# Fitting a nanobody to a Streptomyces VOC family protein

How do you cover a surface where carboxylates, basic side chains and greasy patches lie side by side? Burying the grease pays, but burying a charge without a partner costs. That was the problem posed by this site on a VOC family protein from Streptomyces.

Here is the target: MSALDFYAHVATRGDALGAGLGADPDAWEAVLGAQCLDVPGGGLLRRDYGLVEINFSVGQPGRQGRMACFGFGVKIQPLLYVPSADMVPPALTQKHGDFATRVRFGELQAAILALGHTIELDTDNTSRDTDCYRVSDSAARIHVITDPDPYGSGAPDPDGHQVGDVWSIDL

And here is the starting nanobody: QVQLVESGGGLVQPRGSLRLSCAASGFQGHTKLNSWYRQAPGKEREMVSTINVHSQSPNYSDSVKGRFTISRDNAKNTVYLHMNSLKPEDTAVYYCNANMWLYFPWGQGTQVTVSS

Co-folded model of the target and the binder:
């Protein structure tokens, strides 16, 4: 199982190692481990594993009175400047091997198509710096860099971002 | 790297109102969630509110529910926190952290002070 297989799985199935939307904090900890940063806030919780960021709240539809994940993201962009050992939870490295510093959209798209899903541009969520893609039968959005100066400096990106790099996969 | 700048803080009377803004410098990449946080003197930083970028679905901490409203202007890629019925316990530095990795250093924030 490669890192590309992990990304394609998140994009098509909406889970990371079996945890996804609606899962509680214990379910996410069971798959990603206990080493994370938490910021709580009275019925809210953000949990950050580096590559994976998870957000929980009480009072979600169908989850009244229980804390449940209402969104999570796979933050690929920082791999260009943060060592993967600091970004990637060991549970993912153990299953998927090395996580490359760069993910090219063409390769991710091919992997998603091979799983029997289609991809289309989501024009309502495309920005000046990125395109946003919707995956068939999935709540996922894939953000892809279209501007090599994503920080607006007017100069080449010092972090080395390129057109066609995947920024993130978000549920 | 994305640079997030909070603004709109100030000194306000109890039951007053303020609107905070969070503007990104340069890259406007989308995530599903944008959030506001606050840190009062001597306290841990806490979440105040989040909004899902795609659905515009908001969530609030229990301490601000019914008084604060988070919104996003997608065209401007700007997140707002509308604060009403302000109380002295809302006194804090407020931060936004849209798409930011929590291990990344937080910005300067914007000070909100609710006088007695």
């Amino acid at each position: 199982m490669s890192a590309l297989d992990f990304y394609a799985h998140v994009a098509t199935r909406g889970d990371a190692l079996g945890a996804g939307l609606g899962a509680d904090p214990d379910a996410w900890e069971a798959v990603l481990g206990a080493q994370c940063l938490d910021v709580p806030g009275g019925g809210l919780l953000r949990r950050d594993y580096g590559l994976v960021e998870i957000n929980f709240s009480v009072g979600q539809p169908g989850r009244q009175g229980r804390m449940a994940c209402f969104g999570f993201g796979v933050k690929i962009q920082p791999l260009l400047y943060v060592p993967s050992a600091d970004m990637v939870p060991p549970a993912l490295t153990q299953k998927h091997g090395d996580f490359a510093t760069r993910v090219r959209f063409g390769e991710l798209q091919a992997a998603i198509l091979a799983l029997g899903h289609t991809i289309e541009l989501d024009t309502d969520n495309t920005s000046r710096d990125t395109d946003c893609y919707r995956v068939s039968d999935s709540a996922a959005r894939i953000h892809v860099i279209t501007d090599p100066d994503p920080y607006g400096s007017g100069a080449p990106d010092p972090d080395g971002h390129q057109v066609g790099d995947v920024w993130s996969i978000d549920l | 790297q994305v640079q997030l700048v909070e603004s709109g803080g100030g000194l306000v009377q109890p039951r007053g109102s303020l609107r905070l803004s969070c503007a990104a410098s340069g890259f406007q990449g989308h995530t599903k969630l944008n959030s506001w946080y606050r840190q009062a003197p001597g306290k841990e930083r806490e979440m105040v509110s989040t909004i899902n970028v795609h659905s515009q679905s908001p969530n609030y901490s229990d301490s601000v529910k019914g008084r604060f409203t988070i919104s996003r202007d997608n065209a401007k890629n700007t997140v707002y926190l509308h604060m009403n019925s302000l109380k002295p316990e809302d006194t804090a530095v407020y931060y936004c952290n849209a798409n930011m990795w929590l291990y990344f250093p937080w910005g300067q924030g914007t000070q909100v002070t609710v006088s007695s």

Every structure and binding outcome you will meet was computed, and none was measured. Numbering runs sequentially along each chain, without an antibody scheme. Each step swapped one or two binder residues in the parent, meaning the best design up to that point.

## CDR3 and the target's strands

We began with Y103P in CDR3. Swapping it in left a far weaker binder, by prediction. Neither tyrosine nor proline held steady contact with the target, yet the nanobody settled differently, and its Q28 lost a backbone hydrogen bond to target D129. Proline restricts the backbone, so the damage may have come through loop shape.

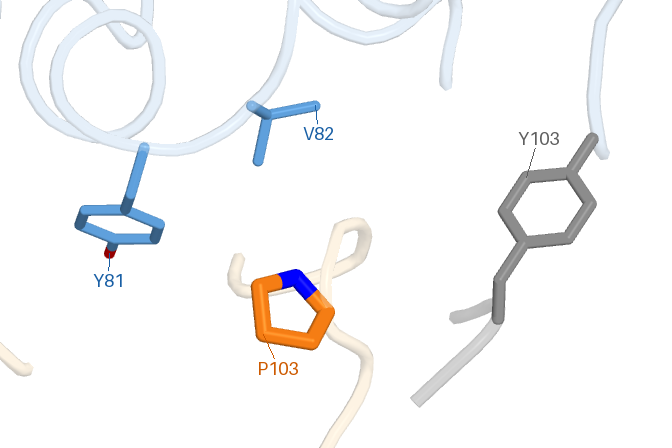
Y103P near target Y81 and V82, with the old binder laid onto the new pose and, as in every close-up, the old side chain gray, the new one orange and target residues blue. Only one of the repeated predictions is pictured each time, with dashes for its possible hydrogen bonds; some don't hold up in repeat predictions, and the text doesn't count them.

Next came N97E/L102V, also in CDR3, which seemed to hurt predicted binding badly. E97 made a salt bridge with target R46, where asparagine had offered a backbone hydrogen bond. But L102 had rested against target L37 and D48, and the shorter valine found no lasting partner. We cannot divide the blame, though the salt bridge clearly did not rescue the pair.

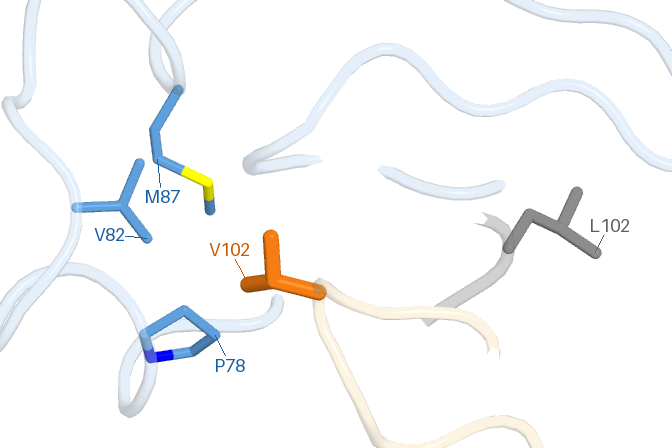
L102V with target P78, V82 and M87, the old binder laid onto the new pose.

In the L102F variant, the modelled association was weaker than in the parent. The ring only grazed target L37, D48 and G50, where leucine had sat snugly against the first two. Both side chains are hydrophobic, so this spot probably cared about shape as well.

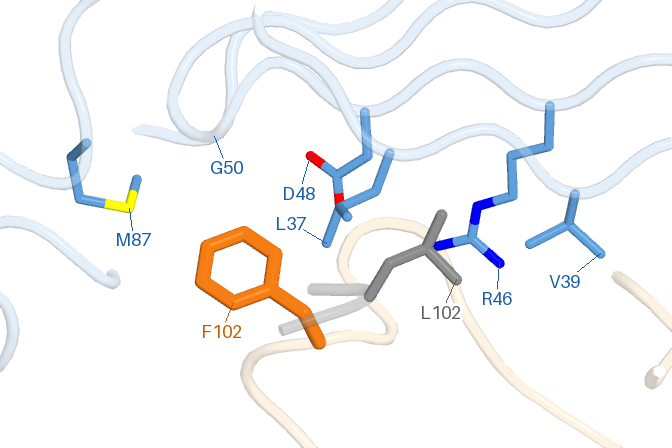
L102F among target L37, V39, R46, D48, G50 and M87.

## The CDR1 and CDR3 contact patches

Putting G26Y/F27G into CDR1 lowered predicted affinity. The new Y26 leaned on target Y151. F27, however, had lain against target D129, P150 and W167, with a backbone hydrogen bond to P150, and glycine merely brushed P150 and Y151. Apparently a ring one position earlier could not replace the one removed.

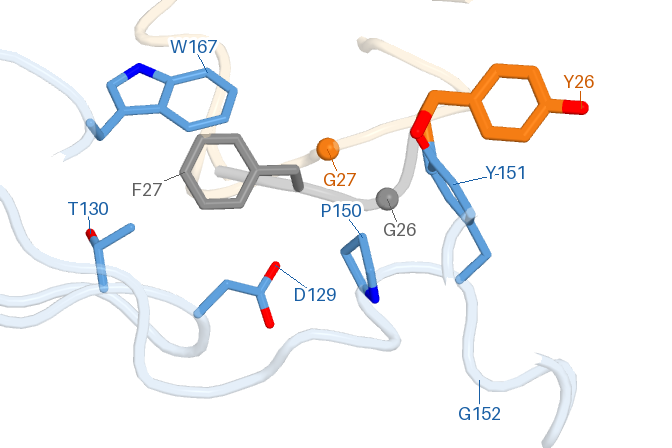
G26Y and F27G near target D129, P150, Y151 and W167.

Back in CDR3, W101Y looked harmful to computed binding. Tryptophan had covered target V82 and M87, while tyrosine made only glancing contact with D48, G50, K75 and P78. I would infer that the larger indole was needed to reach that hydrophobic patch.

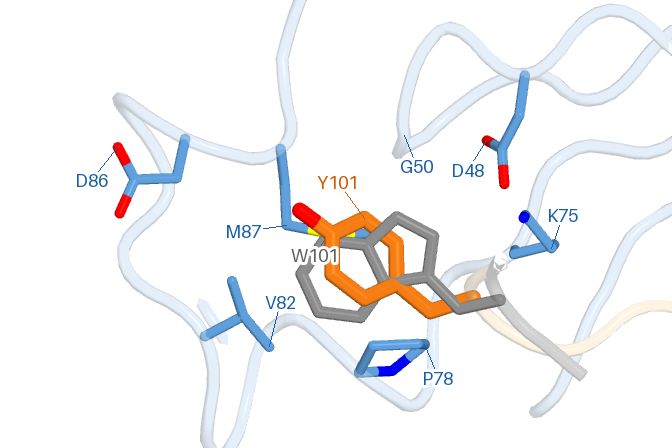
W101Y with target D48, G50, K75, P78, V82 and M87.

With L102P, the predicted grip was far weaker than the parent's. The contacts with target L37 and D48 vanished, and the nanobody moved on the surface. Like valine and phenylalanine, proline failed to reproduce leucine's fit, and it may also have bent the loop.

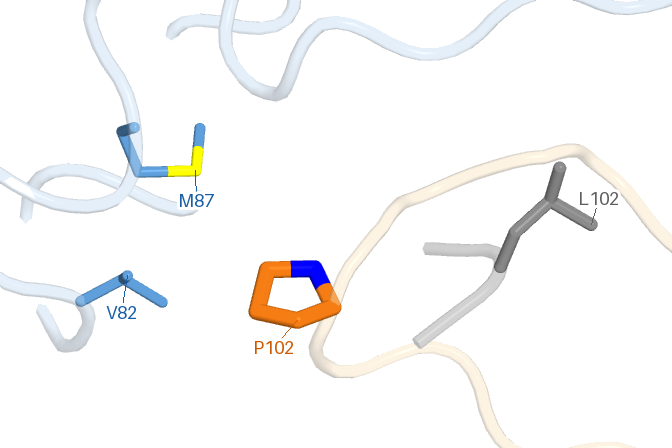
L102P near target V82 and M87, the old binder laid onto the new pose.

Swapping in L33Y, in CDR1, gave a much poorer predicted binder. Leucine had sat against N55 on a target strand. With tyrosine, no reliable binding arrangement emerged, so crowding by the larger ring is only a guess.

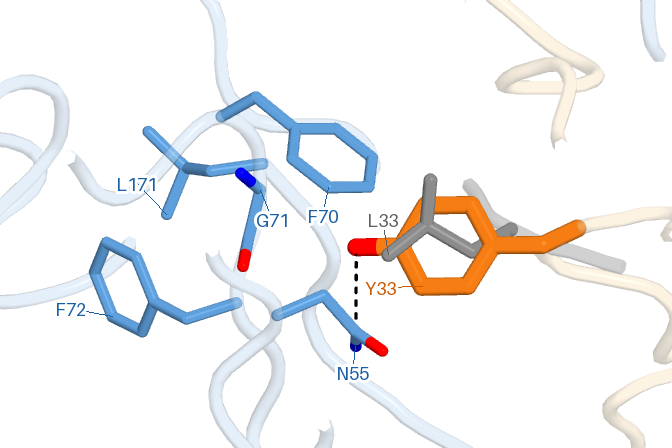
L33Y with target N55, F70, G71, F72 and L171.

What about M100R in CDR3? It cut predicted binding sharply. Methionine had hydrogen-bonded through its backbone to target R46, and the arginine variant could not be placed with any certainty. A positive charge may have been unwelcome near target R46 and K75, but we had no trustworthy contacts to check. After all these steps, the parent was still the starting nanobody.

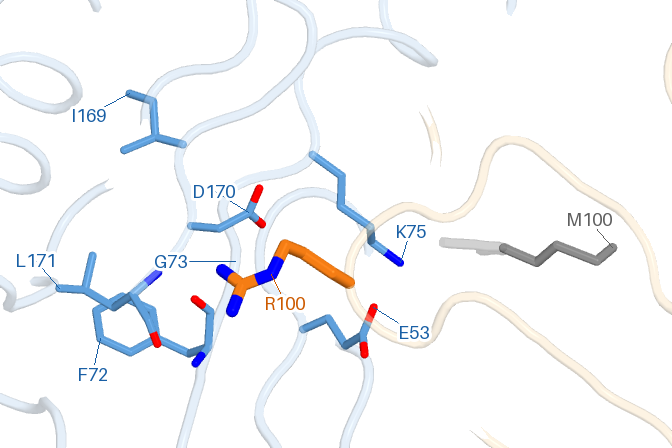
M100R near target E53, K75 and D170, the variant laid onto the earlier design's pose.

## CDR2 and its neighbouring loops

In the H54E variant, changed in CDR2, modelled binding was stronger than in the parent. Histidine had touched target N125 and R141 and hydrogen-bonded to N125. Glutamate kept only the packing against N125. An acid might suit the neighbourhood of R141, but no salt bridge appeared, and the contacts did not explain the gain. H54E was carried forward.

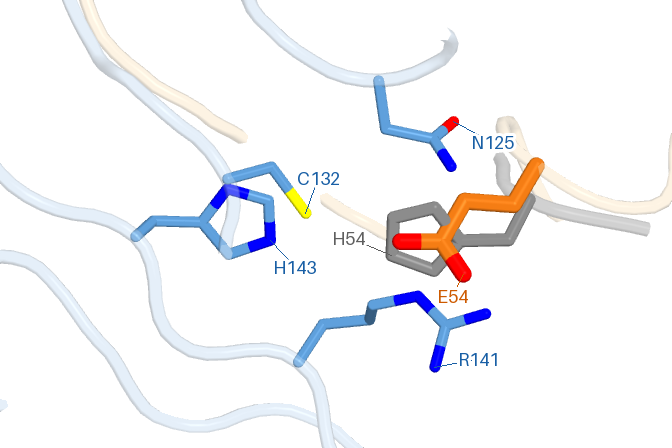
H54E with target N125, C132, R141 and H143.

Adding F27Y/N99F, in CDR1 and CDR3, left a far weaker binder in the prediction. In this parent, F27 only skimmed target D129, and N99 only skimmed R46. The double variant had no dependable placement, so we could not tell which swap was responsible.

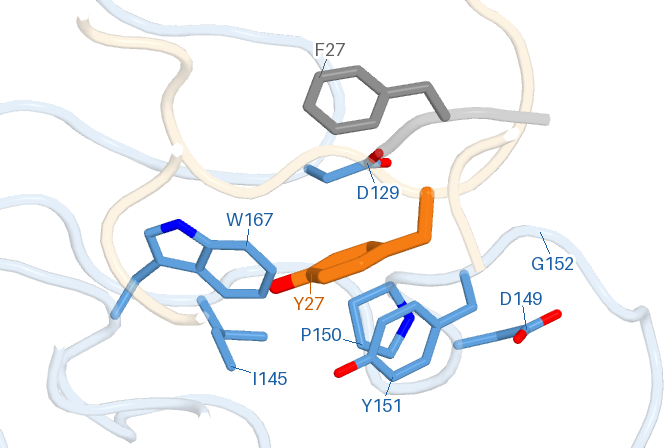
F27Y near target D129, P150, Y151 and W167, the variant laid onto the earlier design's pose.

G26P/L102D, in the same two loops, appeared very damaging to predicted binding. P26 pressed against target Y151, which glycine had hardly reached, and the nanobody changed position. Meanwhile D102 put a carboxylate close to target D48, where leucine had nestled. Repulsion is a plausible cause, although the proline may have contributed.

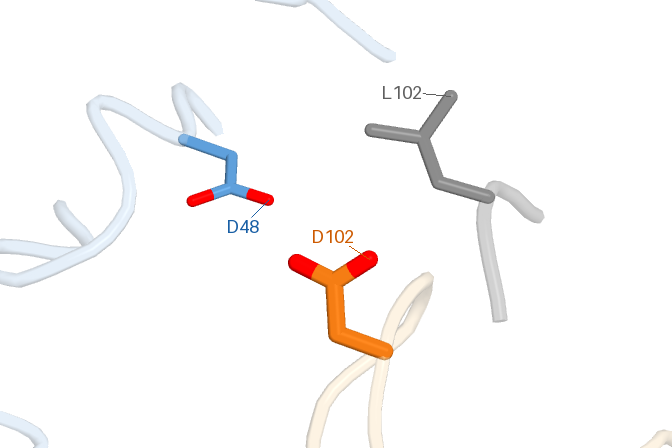
L102D beside target D48, the old binder laid onto the new pose.

With E54G/N59E in CDR2, computed binding was about as strong as in the parent. G54 gave up target N125 and lay loosely by R141, D170 and L171. E59 kept asparagine's contact with target F70 and its hydrogen bond to Q60, but lost the bond to S57. The nanobody also repositioned. Either both swaps mattered little or their effects cancelled, and the parent stayed.

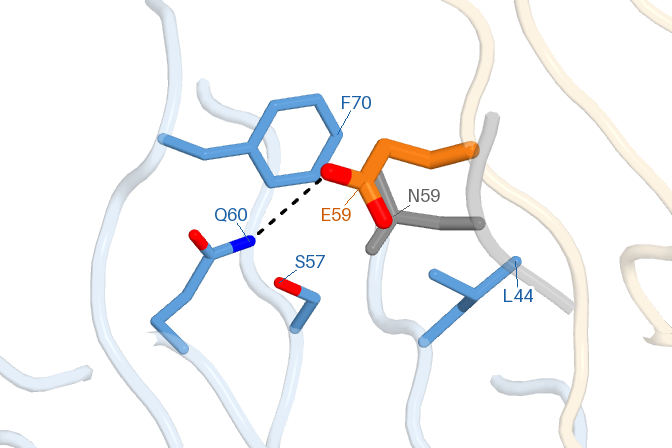
N59E with target L44, S57, Q60 and F70.

## CDR1 along the target's loops and W167

Swapping in H30N weakened predicted binding. Histidine had lain against target H143, hydrogen-bonding to it and, through the backbone, to W167. Asparagine kept the H143 bond and touched T130, H143 and W167, but lost the backbone bond. Nearby, binder K32 let go of target D170, and binder L33 of target N55 and F70. Keeping a polar partner for H143 was evidently not enough.

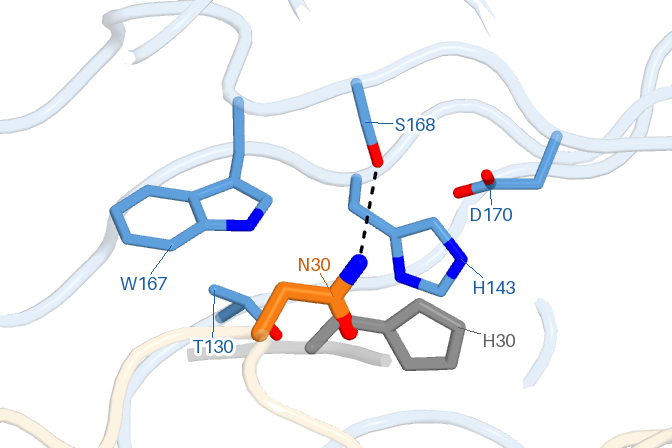
H30N with target T130, H143, W167, S168 and D170.

Then H30G/Y103R, spanning CDR1 and CDR3, seemed to help predicted binding. Glycine abandoned target H143 but preserved the backbone bond to W167, and binder K32 found hydrogen bonds to target S127 and T130. R103 just grazed target L37, where tyrosine had had no regular partner. Glycine may have freed CDR1 to settle, and arginine may have suited an acidic target, but neither was tested alone. Both joined H54E in the parent.

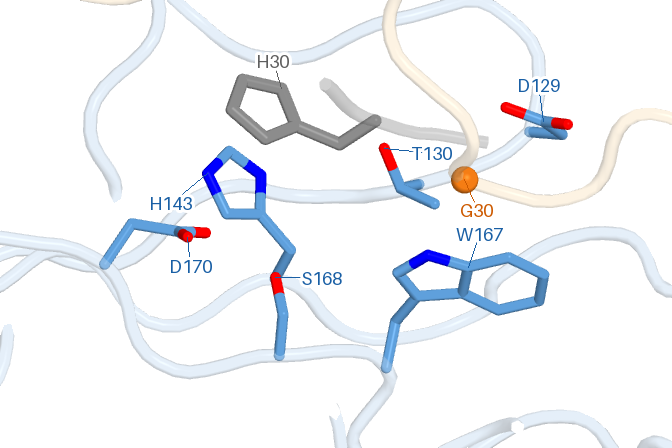
H30G with target D129, T130, H143, W167, S168 and D170.

In the F27Y/A98S variant, again spanning CDR1 and CDR3, predicted binding was stronger than in the parent. F27 had by now lain against target P148, P150, D157 and H161. Tyrosine traded D157 for D129 and W167 and added a hydrogen bond to the backbone of D147, something a hydroxyl would allow. S98 kept alanine's backbone bond to target R46. Both swaps were kept, with the credit undivided. Remember that F27Y had fared badly alongside N99F in an earlier parent, so its partner or its background probably mattered.

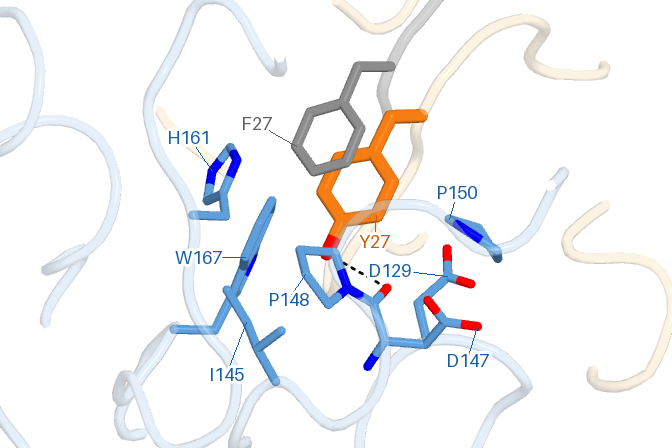
F27Y with target D129, D147, P148, P150, H161 and W167.

## The whole interface

The best design therefore carried F27Y/H30G/H54E/A98S/Y103R. It was predicted to bind far better than the start, with a confidently modelled interface.

Here is its sequence: QVQLVESGGGLVQPRGSLRLSCAASGYQGGTKLNSWYRQAPGKEREMVSTINVESQSPNYSDSVKGRFTISRDNAKNTVYLHMNSLKPEDTAVYYCNSNMWLRFPWGQGTQVTVSS

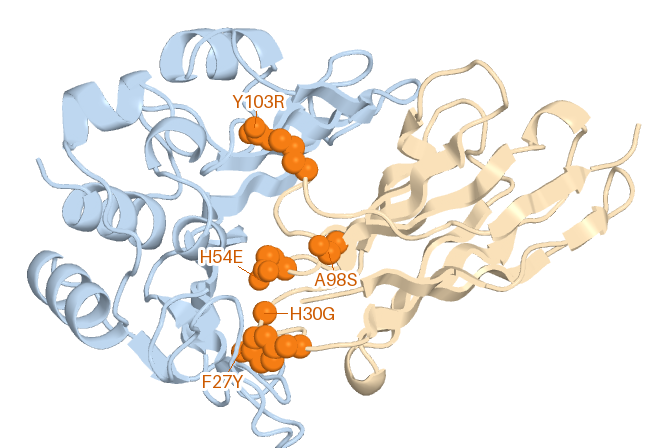
The whole final complex, with the target pale blue, the binder pale orange and side chains that differ from the start as orange spheres.

So what did the predictions favor? In CDR3, they favored tryptophan at 101, covering target P78, V82 and M87, and leucine at 102, fitted against target L37, V39, R46 and D48. Binder S98 and M100 held target R46 through backbone hydrogen bonds, and R103 ended in a salt bridge with target D48.

In CDR1, they favored an aromatic ring at 27, best seen as a tyrosine among target P148, P150, H161 and W167, and glycine at 30 with its backbone bonded to W167. In CDR2, glutamate beat histidine at 54, eventually lying against target R141 and hydrogen-bonding to H143 despite the like charge of D170 nearby. Binder N59 bonded to target S57 and Q60. The framework contributed too, though it was never varied: Y37 hydrogen-bonded to target R46, M47 lay among target V39, P40, L44 and L45, and D62 bonded to the backbone of target G42.

The predictions argued against proline at binder positions 102 or 103, tyrosine at 33 or 101, asparagine at 30 and arginine at 100. Every variant that replaced L102 also fared worse, including the one that set an acid beside target D48. Above all, they favored keeping the fitted hydrophobic side chains of CDR3 and tuning the residues around them.